Substitutions in a nanobody directed at a bacterial thiamine biosynthesis protein

The target is a bacterial thiamine biosynthesis protein, with the sequence: MRAIVVNGRAMPIPGGGCVADLVEALGHTGKRIAVELNGDIVPRGRYRDVALNAGDHIEIVIAVGGG

The starting nanobody, numbered sequentially along its chain, is: QVQLQESGGGLVMTGGSLRLSCAVSGRTSDIVIYAWFRQAPGKEREFVSGMSVSGSLTYSADSVKDRFTISRDKTKNTVYLQMNSLKPEDTAVYYCAAWSATPAGGSGTLLIYDYWGQGTQVTVSS

Backbone model:
């Protein structure tokens, strides 16, 4: 089984998975978020281009917005 | 909390079909992924099939692809595993699982939790 670690918790990897698929699964596609993959920032424009692999460590932070 | 309860297991002949159900209750609004796992006697628990809560992504282990299909009835909060062309090696306890993702207050941290059912036995006989 392929698993990734998201914010310190193992999750099954979606089939054919890229960062965009993970963000969509988490329900935050339209929100201001920051994504780090193995310590490197993934810009929003690159979400579809960056693959997820077993054992990857992802950190996701939701921007708490001012108004 | 989230509660998961599996049903639909039983004895079936090789080549037969079963549909497992997983009733989901509790605070379900933050669930992002549902999955099925299985554990045969003397073996480690293994992933079977999973899906995003929206249904836009589904994925299965190679050993069951083309034979098992995960699906969900959103109105009944029920997750299914359709198992076709069953083989004796599919004999196992099958577990329903869910992952939630919840923003923590203030910090923007996304908290991830997993929840598991008690399992339902599937036995495939020759």
């Amino acid at each position: 089984m392929r698993a990734i670690v998201v914010n310190g918790r193992a999750m099954p990897i979606p089939g054919g998975g890229c960062v965009a698929d993970l963000v969509e699964a988490l329900g935050h596609t339209g929100k201001r978020i920051a994504v780090e993959l193995n310590g490197d920032i993934v810009p929003r424009g690159r979400y579809r281009d960056v693959a997820l692999n077993a054992g990857d460590h992802i950190e996701i932070v939701i921007a708490v917005g001012g108004g | 909390q989230v509660q998961l309860q599996e049903s639909g297991g039983g004895l079936v002949m090789t080549g037969g079909s079963l549909r497992l159900s997983c009733a989901v209750s509790g605070r379900t609004s933050d669930i992002v992924i549902y999955a099925w796992f299985r554990q045969a006697p003397g073996k480690e628990r293994e992933f079977v099939s999973g899906m995003s809560v929206s249904g836009s992504l589904t994925y299965s282990a190679d050993s069951v692809k083309d034979r098992f299909t995960i699906s969900r009835d959103k109105t009944k909060n029920t997750v299914y595993l359709q198992m076709n062309s069953l083989k004796p090696e599919d004999t196992a306890v099958y577990y329903c699982a869910a992952w939630s993702a919840t923003p923590a207050g203030g910090s923007g941290t996304l908290l991830i939790y997993d929840y598991w059912g008690q399992g339902t036995q599937v036995t495939v006989s020759s």

All structures and binding outcomes described here come from computation, and none has been measured.

The first candidate changes L to D at position 110 and Y to S at position 113, both in the nanobody's CDR3. L110 lies against target H28 and I60 and hydrogen-bonds to N7 through its backbone, while Y113 only grazes target R9. The candidate is predicted to bind far worse than the starting design, which remains the current lead. No reliable binding pose emerges. Both substitutions remove bulky side chains that may support the loop, but their effects cannot be separated here.

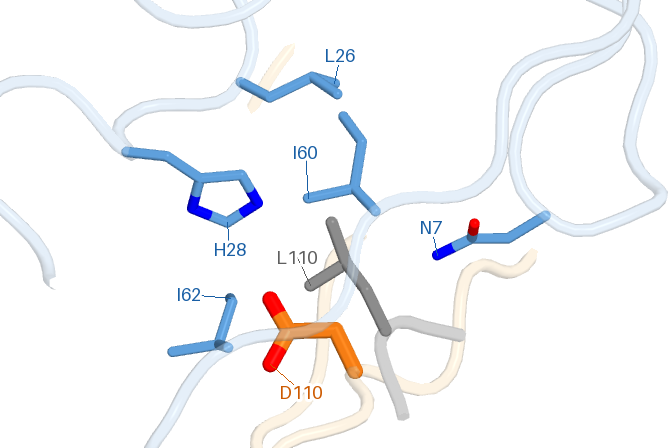
L110D near target N7, H28 and I60, with the old side chain in gray, the new one in orange and target residues in blue. Throughout, dashed lines are the polar contacts of just the one model drawn; a bond that most other predictions lack is treated as absent in the text.

Candidate 2 combines Y to E at position 59, in CDR2, with L to D at position 110. Y59 rests along target P12 through G15, and L110 contacts N7, H28 and I60. Predicted binding is improved, and this becomes the current lead. E59 forms a salt bridge with target R2, touches P14 and hydrogen-bonds to the G15 backbone, whereas D110 has no lasting contact. The pose shifts: nanobody V32 gains target A25 and I33 gains P12 and P14, while F47 leaves P12, S52 draws back from A25 and S56 loses its hydrogen bond to E24. The new polar contacts may help, although neither substitution is tested alone.

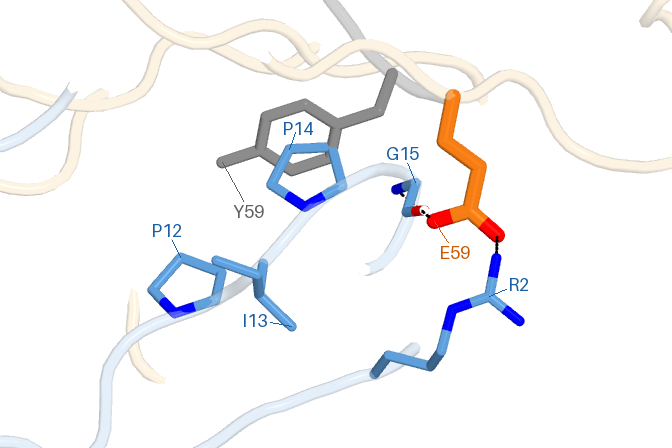
Y59E beside target R2 and P12 through G15.

Candidate 3 changes W to D at position 99. This CDR3 tryptophan covers target R9 through P12 and hydrogen-bonds to the A10 backbone. By the model, the candidate is much less likely to bind, and it is dropped. It has no dependable pose, probably because a small, charged aspartate replaces neither the broad nonpolar face of the indole nor its hydrogen-bond donor.

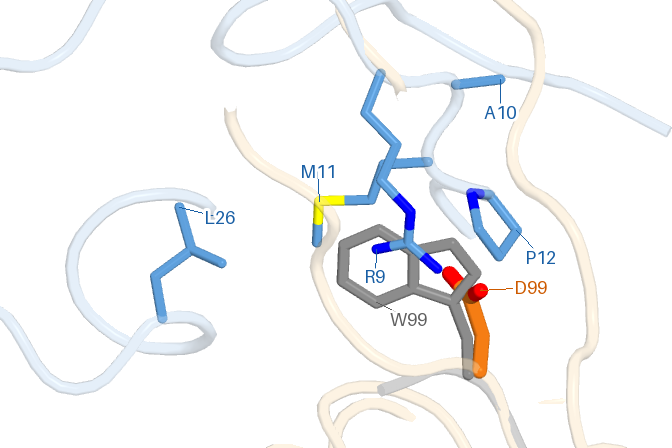
W99D laid onto the earlier design's pose, near target R9 through P12 and L26.

Candidate 4 carries I to H at position 33, in CDR1, and W to F at position 99. I33 touches target M11, P12 and P14, adjoining the stretch covered by W99. Predicted binding is sharply reduced, so the current lead stands. The pose moves, and H33 keeps only P12. F99 still meets R9, M11 and P12 but cannot donate a hydrogen bond to A10. An aromatic ring alone may be insufficient, though the more polar histidine could equally be responsible.

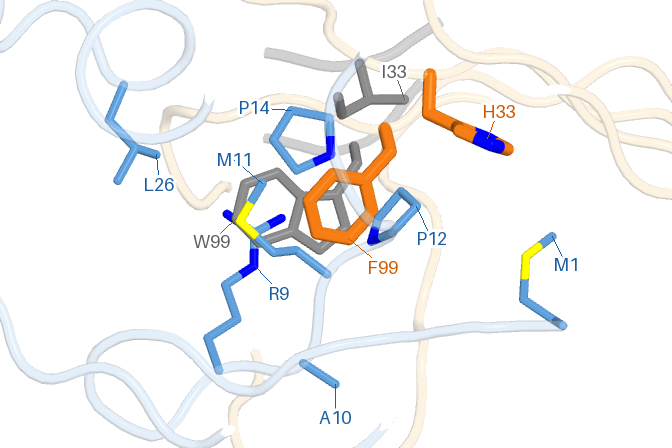
W99F and I33H against target R9 through P12 and P14.

In candidate 5, the substitutions are I to M at position 33 and G to R at position 50. I33 sits on target M11, P12 and P14, and G50, in CDR2, is just within reach of P14. This candidate is predicted to bind much worse and is not kept. The model finds no convincing pose. A long, charged arginine may be hard to fit where glycine leaves little room, and the methionine may add to the cost.

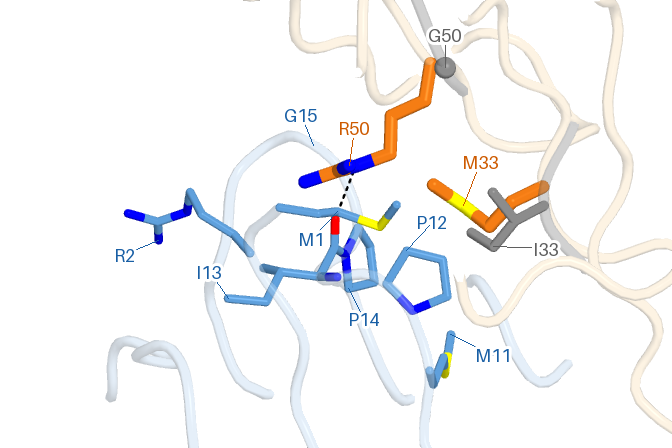
I33M and G50R near target M11 through G15.

Candidate 6 pairs M to N at position 51 with W to Q at position 99. M51, in CDR2, scarcely reaches target P14, whereas W99 spans R9 through P12 and bonds to the A10 backbone. Predicted binding falls steeply, and both substitutions are discarded. No pose can be assigned with confidence. Glutamine can donate a hydrogen bond but lacks a flat nonpolar surface, which is a likely cause, although a contribution from N51 is not excluded.

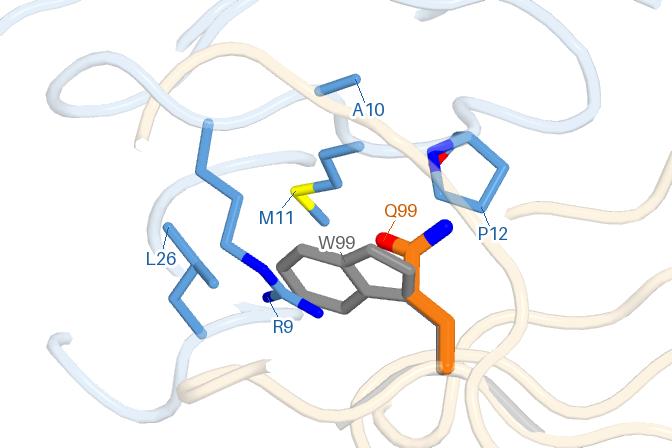
W99Q laid onto the earlier design's pose, near target R9 through P12 and L26.

Candidate 7 restores the tyrosine, E to Y at position 59, and adds S to T at position 100. E59 engages target R2, P14 and the G15 backbone, and S100, in CDR3, makes a backbone hydrogen bond to target R9. The model rates it far less likely to bind than the current lead, which is retained. Y59 lies against R2, P14 and G15 without the salt bridge or hydrogen bond. T100 keeps its bond, but CDR3 contacts change: G108 and L111 gain target A10, and I112 loses P12. Either the lost polar contacts or the altered loop could be at fault.

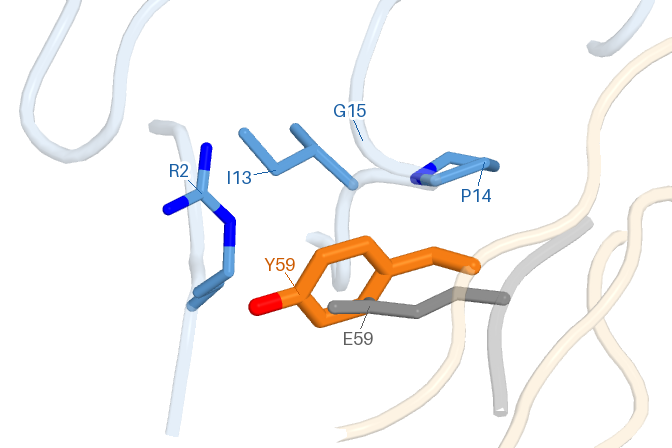
E59Y beside target R2 and I13 through G15.

The only substitution in candidate 8 is L to Y at position 57. This CDR2 leucine nestles against target I13, P14 and D21. The candidate is predicted to bind far worse and is set aside. Y57 retains only P14, and nanobody I33 loses its own contact with that proline. The larger, rigid ring probably fits poorly into a space that suits leucine.

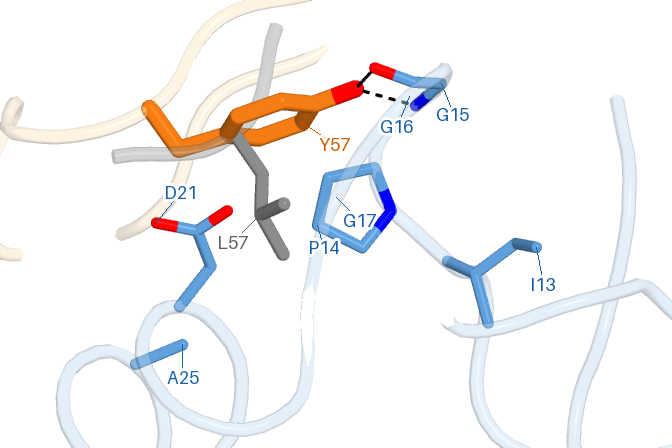
L57Y near target I13 through G17, D21 and A25.

Candidate 9 changes P to H at position 103, where the CDR3 proline leans on target R9. Predicted binding is essentially unchanged, and the current lead keeps its proline. H103 and nearby A101 each make a backbone hydrogen bond to R9. These may simply offset the lost proline packing, so additional hydrogen bonds need not bring a net gain.

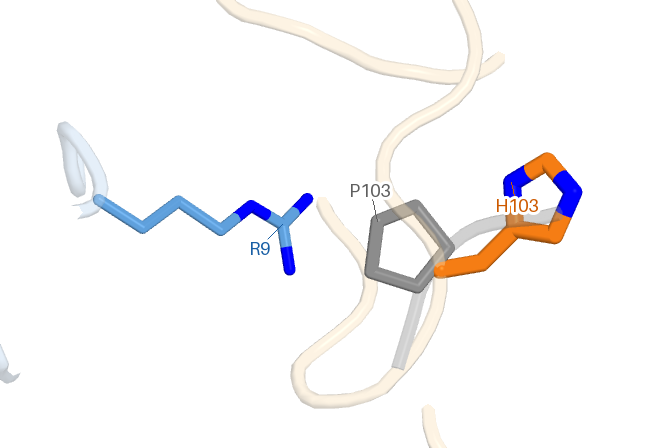
P103H next to target R9.

Candidate 10 introduces W to E at position 99 and I to K at position 112. Both CDR3 residues contact target A10, M11 and P12, and W99 also reaches R9. Predicted binding is greatly reduced, and the candidate is rejected. It yields no trustworthy pose. Placing two charges against a largely nonpolar surface is probably costly, even with the positive R9 nearby.

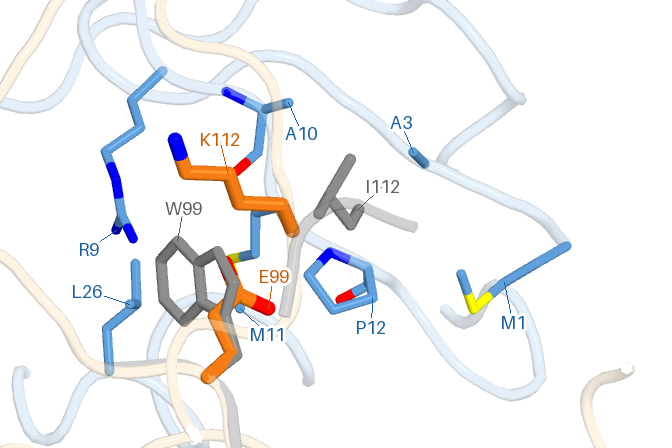
W99E and I112K laid onto the earlier design's pose, near target M1 and R9 through P12.

Candidate 11 tests I to M at position 33 alone, replacing the side chain that touches target M11, P12 and P14. It is predicted to bind worse and is not carried forward. M33 holds P12 and P14 but not M11. A flexible, unbranched chain may sit less snugly here than one branched close to the backbone. The loss is milder than in candidate 5, suggesting that R50 did additional harm there.

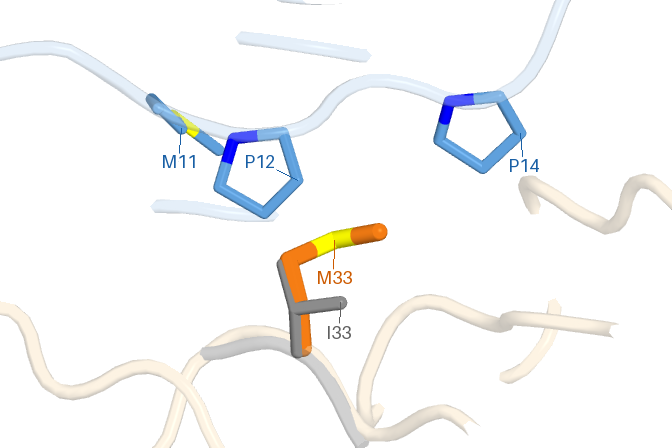
I33M against target M11, P12 and P14.

Candidate 12 has S to D at position 54 and Y to S at position 113. S54, in CDR2, contacts target E24, and in the current lead Y113 rests on target M1 and P12. By the model, binding is much less likely, so neither substitution is kept. D54 brings a negative charge close to E24, and S113 makes no stable contact. Although some contacts form elsewhere, W99 loses target R9 and its bond to A10, and E59 loses its salt bridge. Charge repulsion and the missing aromatic ring are both plausible causes.

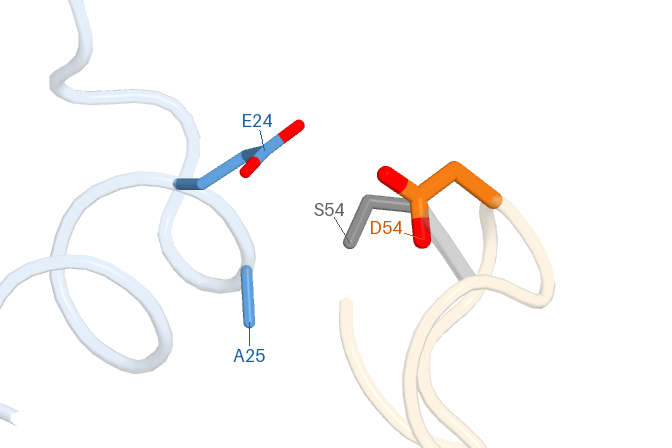
S54D beside target E24 and A25.

Candidate 13 changes L to W at position 111 and I to T at position 112. In CDR3, L111 merely brushes target M1, while I112 sits against A10, M11 and P12. The candidate is predicted to bind much worse, leaving the current lead in place. The model cannot settle on a pose. The smaller, polar threonine may weaken nonpolar packing, or the tryptophan may crowd the loop.

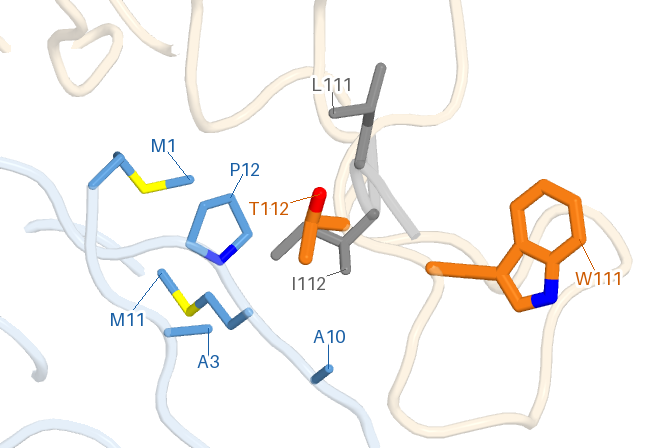
I112T and L111W near target M1, A3 and A10 through P12.

Candidate 14 makes one substitution, S to A at position 52, at a CDR2 site in faint contact with target A25. It is predicted to bind better and becomes the current lead. A52 touches A25 just as lightly, and nanobody E59 loses its salt bridge with target R2. The contacts do not explain the gain, but they suggest that this salt bridge is dispensable.

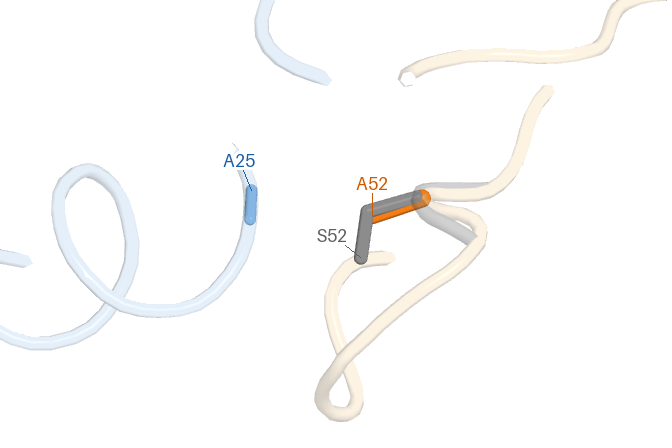
S52A near target A25.

Candidate 15 combines I to V at position 33 with S to K at position 54. I33 contacts target M11, P12 and P14, and S54 now only skims target E24 and A25. Predicted binding is improved, and both substitutions enter the current lead. V33 gives up M11 but keeps both prolines, and it shares isoleucine's branching. K54 lies loosely near E24, A25 and G27 without a salt bridge. A compact fit at 33 or a favorable charge near E24 could account for the improvement.

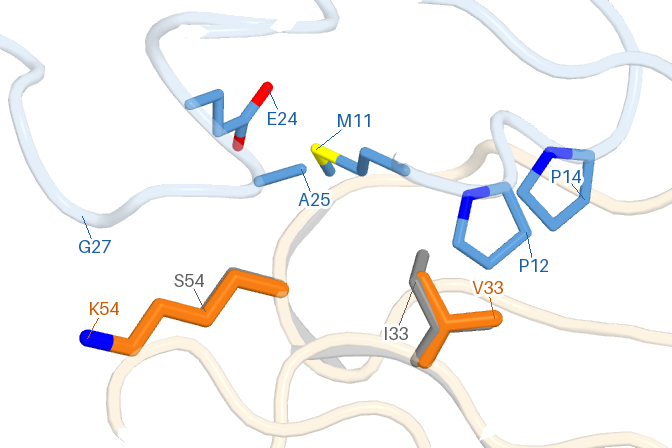
I33V and S54K with target M11, P12, P14, E24, A25 and G27.

In candidate 16, the substitutions are V to L at position 33 and G to E at position 50. V33 rests on target P12 and P14, and G50 has marginal contact with P14. The model makes this candidate far less likely to bind, and it is dropped. L33 keeps only P12, and E50 lightly touches P12 through G15. Nanobody L57 trades target I13 for G15, while E59 loses P14 and its bond to G15. The added bulk at either site may pry the nanobody away from this target loop.

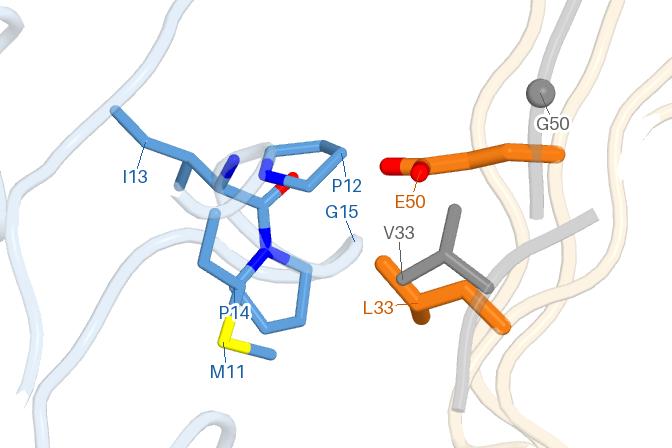
V33L and G50E along target M11 through G15.

Candidate 17 changes K to R at position 54, where the lysine makes glancing contact with target E24, A25 and G27. Predicted binding stays about the same, and the lysine is retained. R54 packs more closely on all three residues and hydrogen-bonds to the A25 backbone. The positive charge they share may matter more than the exact contacts at this site.

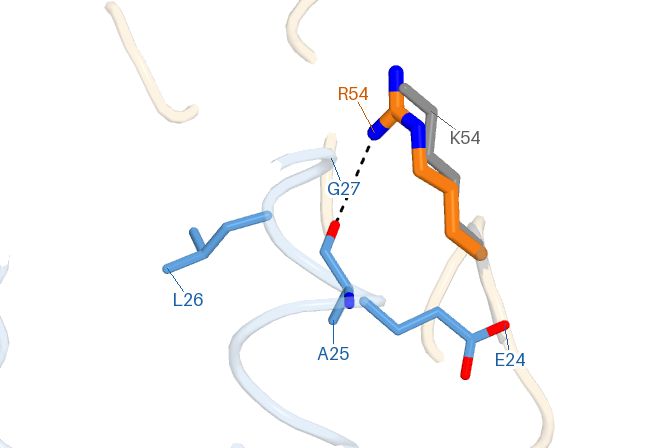
K54R beside target E24 through G27.

Candidate 18 carries G to A at position 55 and E to T at position 59. G55, in CDR2, is barely in contact with target E24. E59 lies on target M1 and P14 and hydrogen-bonds to the backbone of R2 and G15. Predicted binding is strongly reduced, and the candidate is not kept. No credible pose is found. Threonine is probably too short to bridge those backbone groups, and alanine may strain a turn that favors glycine.

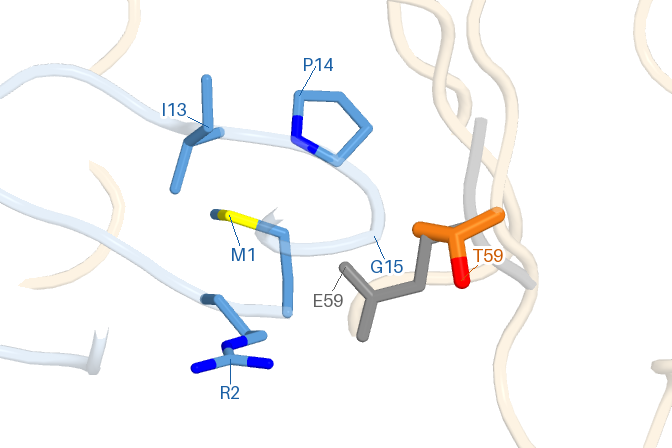
E59T laid onto the earlier design's pose, near target M1, R2 and I13 through G15.

The best design overall is candidate 15, which carries I33V, S52A, S54K, Y59E and L110D. It is predicted to bind far better than the starting nanobody, with a confidently modelled interface. Its sequence is: QVQLQESGGGLVMTGGSLRLSCAVSGRTSDIVVYAWFRQAPGKEREFVSGMAVKGSLTESADSVKDRFTISRDKTKNTVYLQMNSLKPEDTAVYYCAAWSATPAGGSGTDLIYDYWGQGTQVTVSS

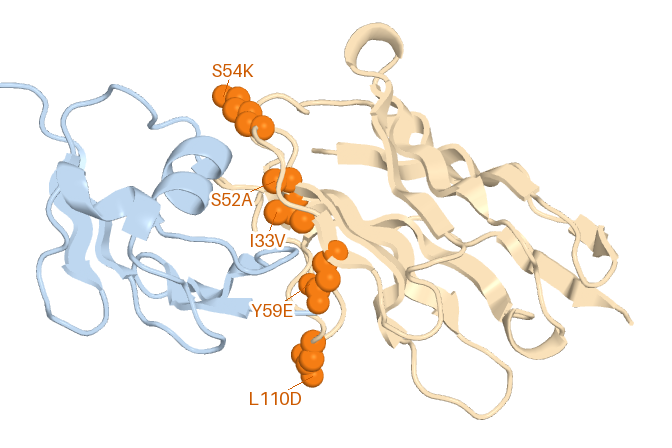
The whole final complex, with the target in pale blue, the nanobody in pale orange and side chains that differ from the start as orange spheres.

The predictions favor a binder that covers target R9 through P14 and M1 with closely fitting nonpolar side chains. Tryptophan at nanobody position 99 appears central, supplying both a broad surface and a hydrogen bond to target A10. I112 and Y113 cover target M1 and P12, F47 adds to M1, and V32 meets A25 and L26. Position 33 seems to suit valine or isoleucine against the target prolines, and position 57 favors leucine over tyrosine against I13 and D21.

Around this core, the predictions favor glutamate at 59, probably for its hydrogen bonds to the target backbone, and alanine at 52. Lysine and arginine serve equally at 54, near target E24. Target R9 is held by the S100 backbone, P103 and a salt bridge from D114. The model argues against replacing W99 or lengthening position 33 to methionine. On weaker evidence from paired substitutions, it also disfavors a large side chain at 50, a negative charge at 54 and polar replacements for I112 or Y113.